The target was the polymer-forming cytoskeletal protein from Chloroflexota.

Target sequence: MVKRDQRPEPDRIDVVIGEAATFSGEIRTEASVRIDGVMEGGRIETLGNVIIGPNARVRGDIRARTVSVSGAYQGDLTAQRVELLEGGRMWGTLRVASFLLDEGGYLHGELIMLTEEAVENPFEDIEEEVATETPGFDEEGGGEGNGKDRDQDQD

Starting binder sequence: SRSERLALETLRNMLSGRAFEAEEDENAPEDQARLRLRIDSGGEILEITAVFPREWREGALEIVRENQ

Folding the sequences together gives this model.
């Protein structure tokens, strides 16, 4: 008896919203999502990539490993890496460990740099309570208690 | 310092080595490293507020001094 593969590769695209489509709602997947059409609202949570094509217009919240933006995006985005490509336009708040802004890309808003540890898996049941983003002592961002041994990794 | 190196490398990688102007956001909370960046992107001047991890704060502010 052959057991099926436990998990699809995150880079495989399992969801496509085509250029003629308009979508509103929630997408939760372990694989990647490509949007070439319109998303009017909602949320995308994936372990893989989100690809926003050059003719796409997307409004909503995204949590992913990598997001590539060639079209228009507005919302709150959390990812390990975001690439804002030529022609891409973004409005809102980006929470990322790594960000690439190509020539001709446009961003209006905030870019919040995170440590890689702070970018959490979307399937861990993270509930976003809208706390005011009061700068409290939520300062445990990687600087404390994890054995600050700098000679372990000297990139 | 390591925090300086990390913050500067992050910005340089973000822009593929292109130049930028940076100034401190005067109204930022004390526990944030918040910079206002001005970047020429394809002929358009962008103003982006960049917020760095707290442990990079001193490094990020030093970038402002070096960028002046």
């Amino acid at each position: 008896m052959v057991k099926r593969d436990q998990r699809p590769e995150p880079d495989r695209i399992d969801v496509v919203i085509g250029e003629a489509a308009t979508f509103s709602g929630e997408i939760r997947t372990e694989a990647s999502v490509r949007i070439d059409g319109v998303m009017e609202g909602g949320r995308i949570e994936t372990l893989g990539n989100v690809i926003i094509g050059p003719n796409a217009r997307v409004r909503g919240d995204i949590r992913a490993r990598t997001v590539s933006v060639s079209g228009a995006y507005q919302g709150d985005l959390t990812a390990q890496r975001v690439e804002l490509l030529e022609g891409g336009r973004m409005w809102g708040t980006l929470r990322v460990a790594s960000f690439l802004l190509d020539e001709g890309g446009y961003l209006h808003g905030e870019l919040i740099m995170l440590t890689e540890e702070a970018v959490e898996n979307p399937f861990e049941d993270i509930e976003e309570e809208v706390a005011t983003e009061t700068p409290g002592f939520d300062e445990e961002g990687g600087g404390e208690g994890n054995g600050k041994d700098r000679d372990q990794d000297q990139d | 310092s390591r925090s300086e190196r990390l913050a500067l490398e992050t910005l340089r990688n973000m822009l593929s080595g292109r130049a930028f102007e940076a100034e401190e956001d005067e109204n930022a909370p004390e526990d944030q490293a918040r910079l206002r960046l001005r970047i020429d992107s394809g002929g358009e001047i962008l103003e982006i507020t960049a917020v760095f991890p707290r442990e990079w704060r001193e490094g990020a502010l030093e970038i402002v001094r070096e960028n002046q």

All structures and binding effects described here were computed predictions, which only experiments could confirm.

The first step changed the binder from M to Y at position 14 and from L to N at position 46, and the result was far superior to the starting design by the score. In the first helix, Y14 packed against target F99, L101 and L111, without methionine's backbone hydrogen bond to L101. On the third strand, N46 kept leucine's contact with target Y106 and added hydrogen bonds to the backbone of G105 and L107. The binder also shifted, bringing its S3 and L6 against target E116. Both mutations were carried forward.

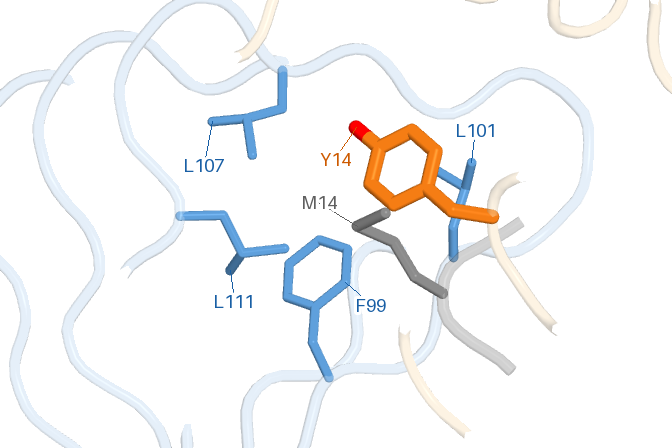
M to Y at position 14, with the old side chain in gray, the new in orange, and target F99, L101, L107 and L111 in blue. In every panel, a dashed line is a polar contact in that particular model; the text follows the consensus of the predictions, so the two can differ.

The second step, Y to M at position 14, was superior by the score and became the best design so far. Methionine touched the same hydrophobic target residues, F99, L101 and L111, perhaps fitting them more easily than a rigid ring, and binder N46 gained contact with L101. This reversion left N46 as the only mutation carried forward, isolating it as the source of the gain over the start.

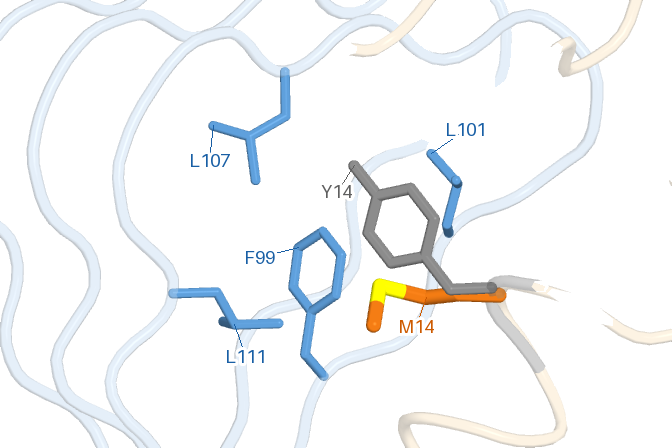
Y to M at position 14, beside target F99, L101, L107 and L111.

Combining I to K at position 48 with A to L at position 50 gave a design far inferior to the best design so far. Both sat on the third strand. L50 reached target L111 and M113, where alanine had only grazed L111, while K48 kept target L107 but lost L111. A charge among hydrophobic groups or crowding by leucine could have been responsible, and neither mutation was kept.

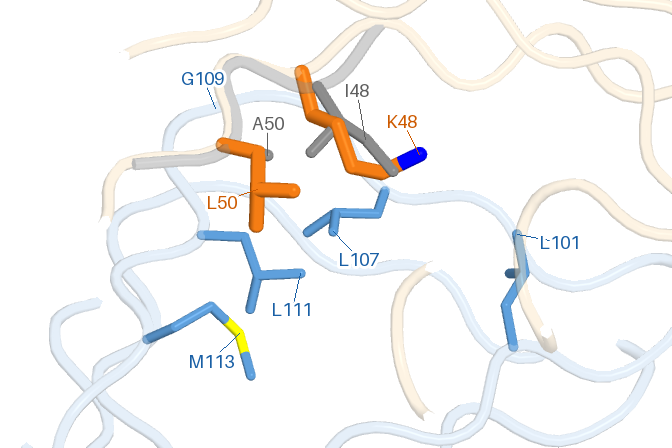
I to K at position 48 and A to L at position 50, with target L101, L107, G109, L111 and M113.

The score was essentially unchanged by N to M at position 46 together with E to D at position 47. Methionine exchanged asparagine's hydrogen bonds for packing against target L107. The shorter D47 kept its backbone pairing with target G109 but lost that with L107, along with the H108 contact. New packing may have offset these losses, but the pair was not adopted.

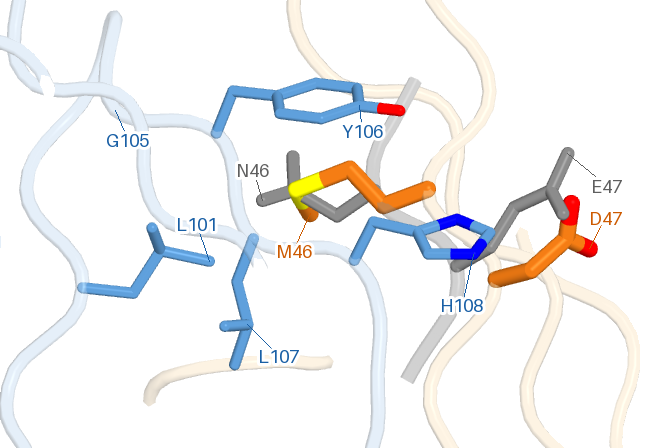
N to M at position 46 and E to D at position 47, with target L101 and G105 to H108.

With M to I at position 14, the design scored level with the best design so far, and methionine stayed. The branched side chain still met target F99 and L101 but no longer reached L111, suggesting that partial coverage of this hydrophobic patch sufficed.

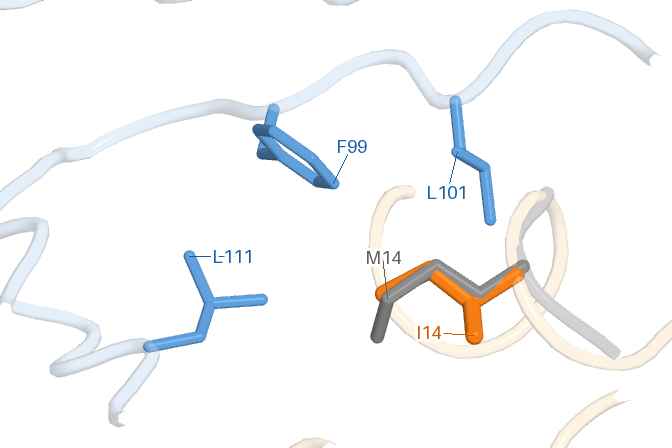
M to I at position 14, facing target F99, L101 and L111.

Next, S to P at position 41, on the second strand, made no appreciable difference to the score and was not retained. Proline lacked the hydroxyl that had bonded to the backbone of target D102 and G104, but it preserved the L101 contact and the main-chain bond to G104. The hydroxyl therefore appeared dispensable.

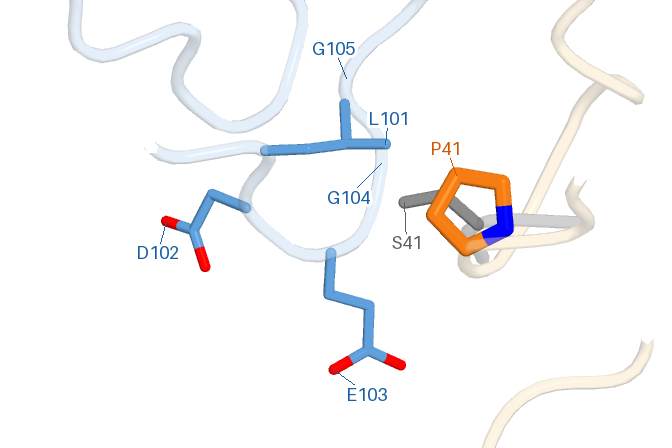
S to P at position 41, alongside target L101 to G105.

A step pairing L to T at position 6 with I to V at position 45 proved far inferior by the score and was discarded. In the first helix, T6 lost leucine's contact with target E116, and binder R2 and S3 also lost interactions with that residue. Position 45 only brushed target Y106 in either form. Threonine, which favors helices less than leucine, may have unsettled this end of the helix, although the two mutations were not separated.

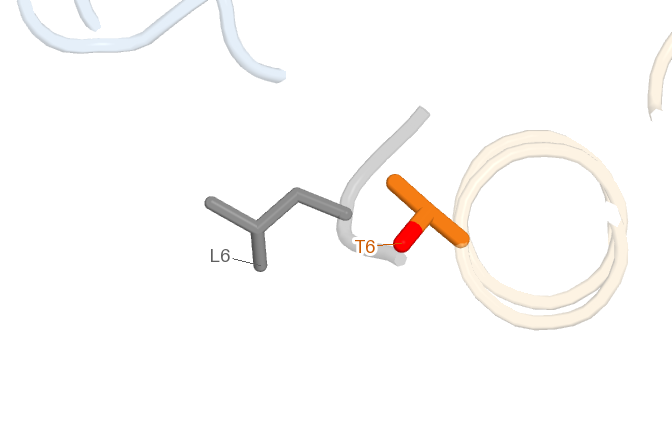
L to T at position 6, with no target residue near enough to be drawn.

On its own, I to K at position 48 was inferior by the score, so isoleucine remained. Lysine again touched target L107 without reaching L111, and neighboring binder E47 lost its backbone bond to L107. The likely cost was stripping water from a charged group in a hydrophobic setting. The larger drop in the earlier pair suggested that L50 had added a penalty there.

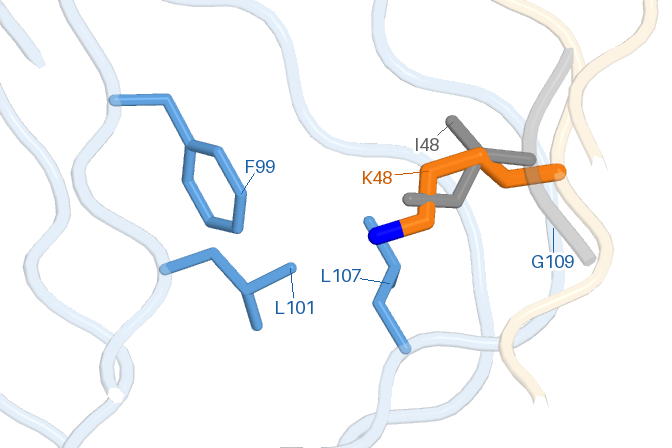
I to K at position 48, among target F99, L101, L107 and G109.

Reversing a charge through R to E at position 2 left the score about where it was. The salt bridge from this first-helix residue to target E116 disappeared, as did a hydrogen bond from binder S3 to E116. The ion pair thus seemed to contribute little, though arginine was retained.

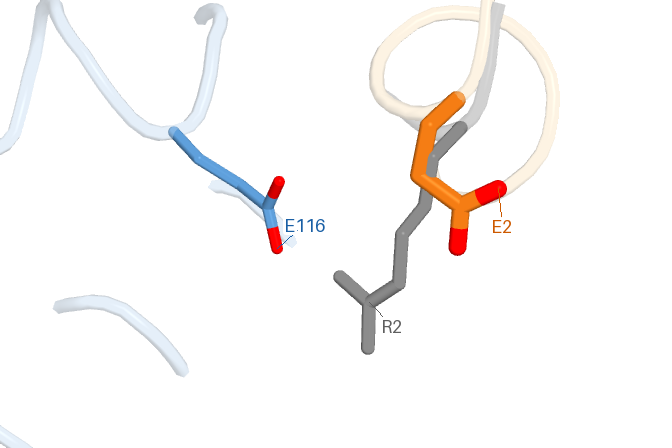
R to E at position 2, near target E116.

The combination of N to M at position 46 and W to Y at position 56 was comparable by the score and was not carried forward. M46 lay against target L101 and Y106 without asparagine's hydrogen bonds. In the second helix, tryptophan had covered target M113 and T115, whereas the smaller tyrosine only skimmed T115. The contacts did not explain why these losses were tolerated.

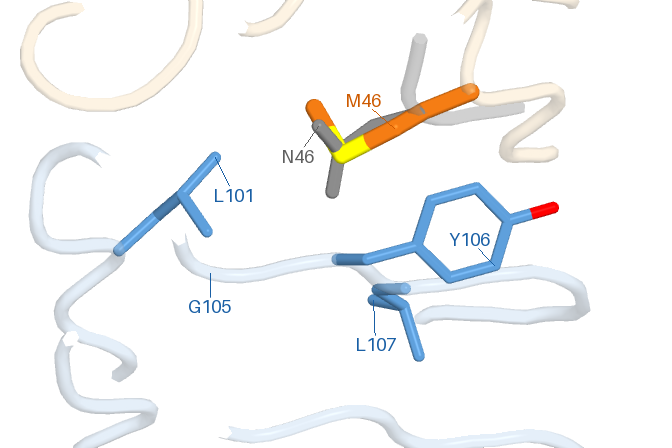
N to M at position 46, with target L101, G105, Y106 and L107.

Changing G to L at position 42, in a binder loop, produced a design neither superior nor inferior by the score. Glycine's backbone hydrogen bond to target E103 gave way to packing against E103 and G104, while binder S41 lost some of its contacts with the target. The exchange appeared roughly even, and glycine stayed.

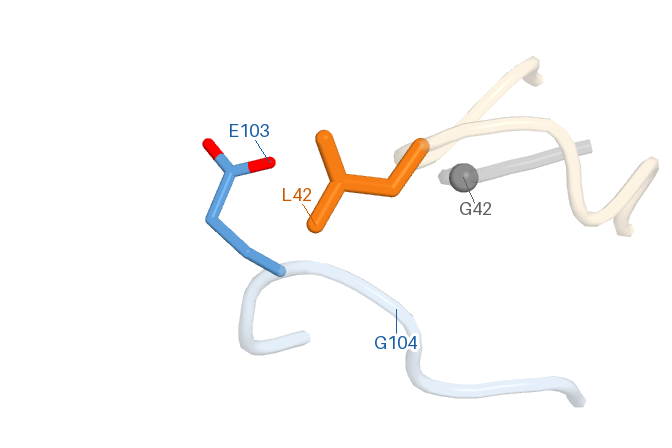
G to L at position 42, next to target E103 and G104.

Together, S to D at position 41 and N to L at position 46 roughly matched the best design so far without replacing it. D41 retained only a hydrogen bond to the backbone of target G104, and L46 touched L101 and Y106 without polar bonds. Leucine at position 46 had fared much worse in the starting design, so D41 may have compensated, in a way the contacts did not reveal.

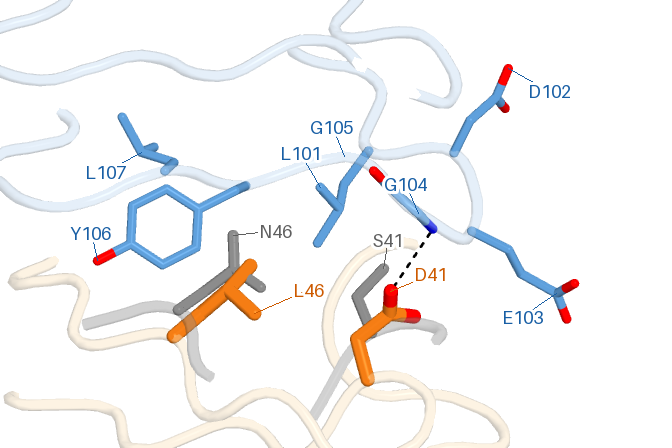
N to L at position 46 and S to D at position 41, along target L101 to L107.

When N to Q at position 13 accompanied N to F at position 46, the design was inferior by the score and was set aside. In the first helix, Q13 preserved the contact with target L100 and the bond to the L101 backbone. F46 added packing against target L107 but lost asparagine's hydrogen bonds, and binder S41 and E44 lost contacts nearby. The bulky ring was the more plausible cause, although it was not tested alone.

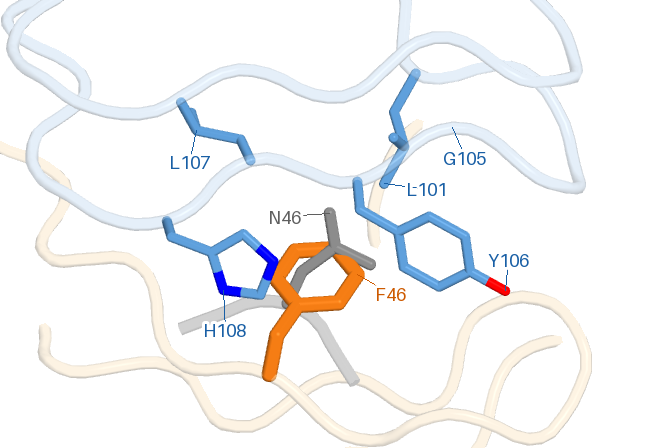
N to F at position 46, with target L101 and G105 to H108.

Pairing E to D at position 47 with W to F at position 56 changed the score little, and neither was kept. D47 lost target H108 but maintained backbone pairing with L107 and G109, which requires no particular side chain. F56 made no lasting contact with the target, suggesting that tryptophan's packing against M113 and T115 was not essential.

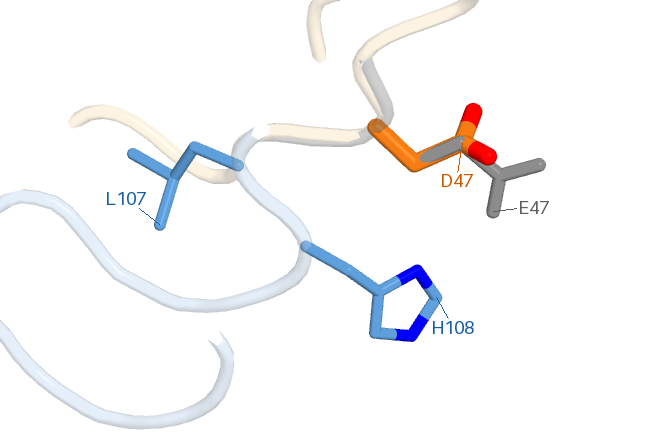
E to D at position 47, beside target L107 and H108.

After S to A at position 41, the score was much the same, and serine was kept. Like proline, alanine gave up the side-chain hydrogen bonds to target D102 and G104 while holding the L101 contact and the main-chain bond to G104. This again suggested that the hydroxyl mattered little.

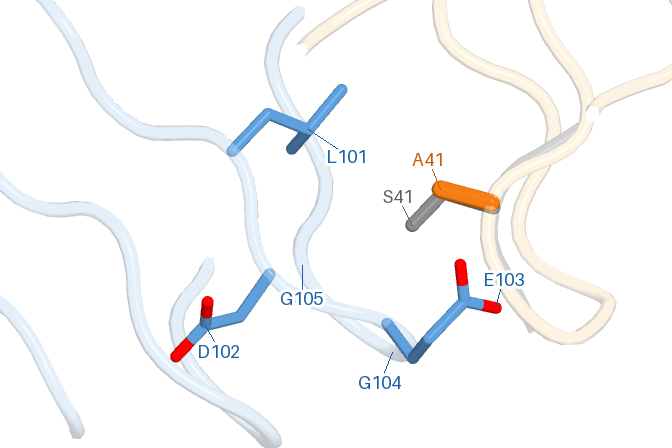
S to A at position 41, alongside target L101 to G105.

Another step introduced R to L at position 2 and E to H at position 47, and it scored on a par with the best design so far, which stood. L2 replaced the salt bridge to target E116 with a hydrogen bond from its own backbone. H47 reproduced glutamate's pairing with target L107 and G109 and its contact with H108, so a negative charge seemed unnecessary there.

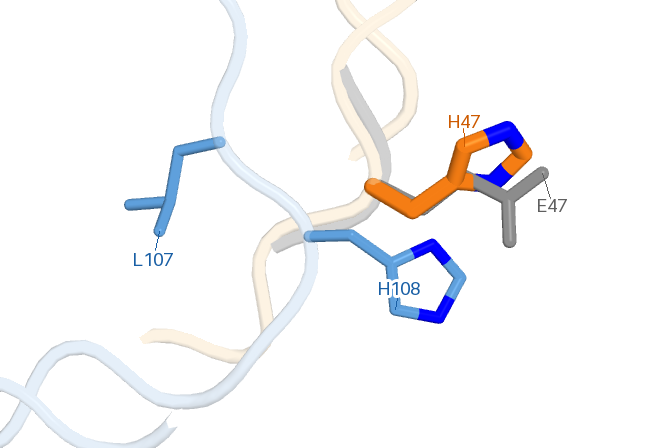
E to H at position 47, beside target L107 and H108.

The mutation R to D at position 18 was neutral by the score and was not adopted. From its loop, arginine had touched target L101, bonded to its backbone and formed a salt bridge with E103. Aspartate kept none of these interactions, which may have been worth little because water competes for such polar groups.

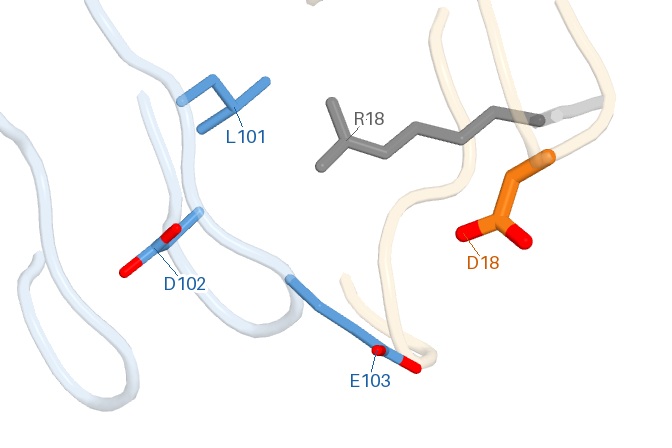
R to D at position 18, near target L101, D102 and E103.

On the third strand, E to K at position 44 gave an approximately equivalent score. Lysine still rested against target Y106 but gave up the G104 contact and the salt bridge with R89. This ion pair also appeared optional, and the best design so far was unchanged.

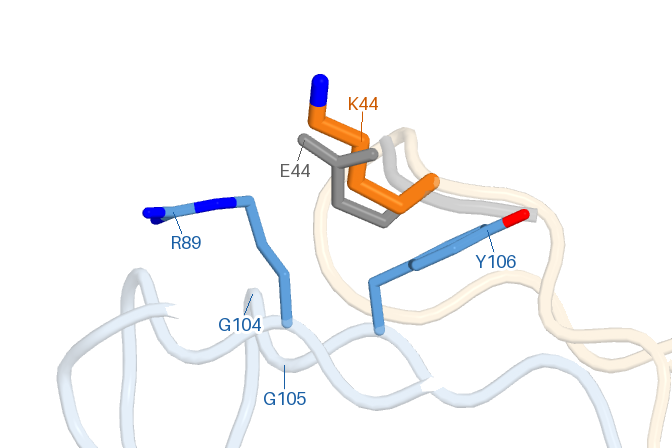
E to K at position 44, with target R89, G104, G105 and Y106.

By the score, N to D at position 46 was far inferior, and it was rejected. Aspartate kept contact with target Y106 but lost L101 and the hydrogen bonds to the backbone of G105 and L107. Although similar to asparagine in shape, it cannot donate side-chain hydrogen bonds when charged. Since methionine and leucine had been tolerated in paired mutations without those bonds, a negative charge near backbone carbonyls probably added to the penalty.

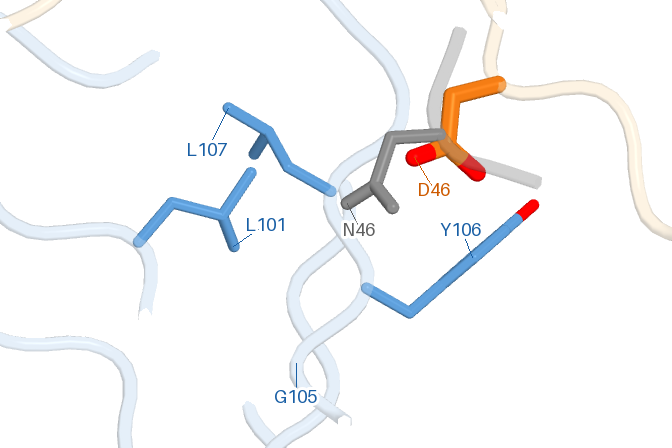
N to D at position 46, with target L101, G105, Y106 and L107.

The best design overall was that of the second step, which differed from the start only by L to N at position 46. It was far superior to the start by the score, and its interface was predicted with confidence.

Final binder sequence: SRSERLALETLRNMLSGRAFEAEEDENAPEDQARLRLRIDSGGEINEITAVFPREWREGALEIVRENQ

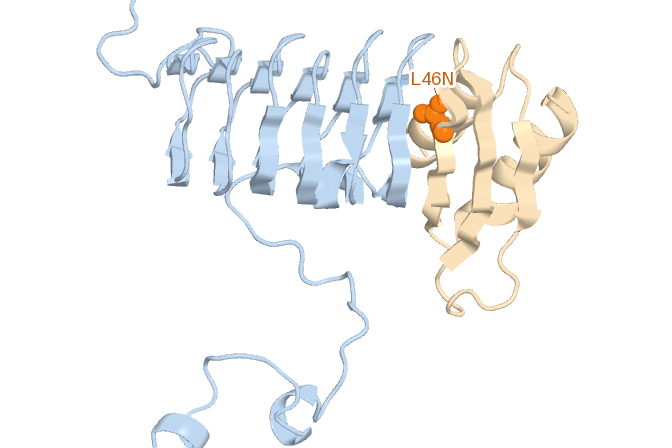
The whole final complex, with the target in pale blue, the binder in pale orange and the mutated side chain, N46, as orange spheres.

Overall, the predictions favored a binder whose third strand paired, through the backbone of positions 47, 49 and 51, with the target strand from L107 to M113. At position 46 they favored asparagine, a neutral amide able to bond to the backbone of target G105 and L107, although methionine was tolerated in paired mutations. The target's hydrophobic patch of F99, L101, L107 and L111 was best met by methionine or isoleucine at position 14 and isoleucine at position 48. The salt bridges from binder positions 2, 18 and 44 and the hydroxyl at position 41 each appeared optional. The predictions disfavored aspartate at position 46, lysine at position 48 and tyrosine at position 14, as well as leucine at position 46 unless D41 accompanied it. They also argued against binder F46, L50, and T6 with V45, though that evidence came only from paired mutations.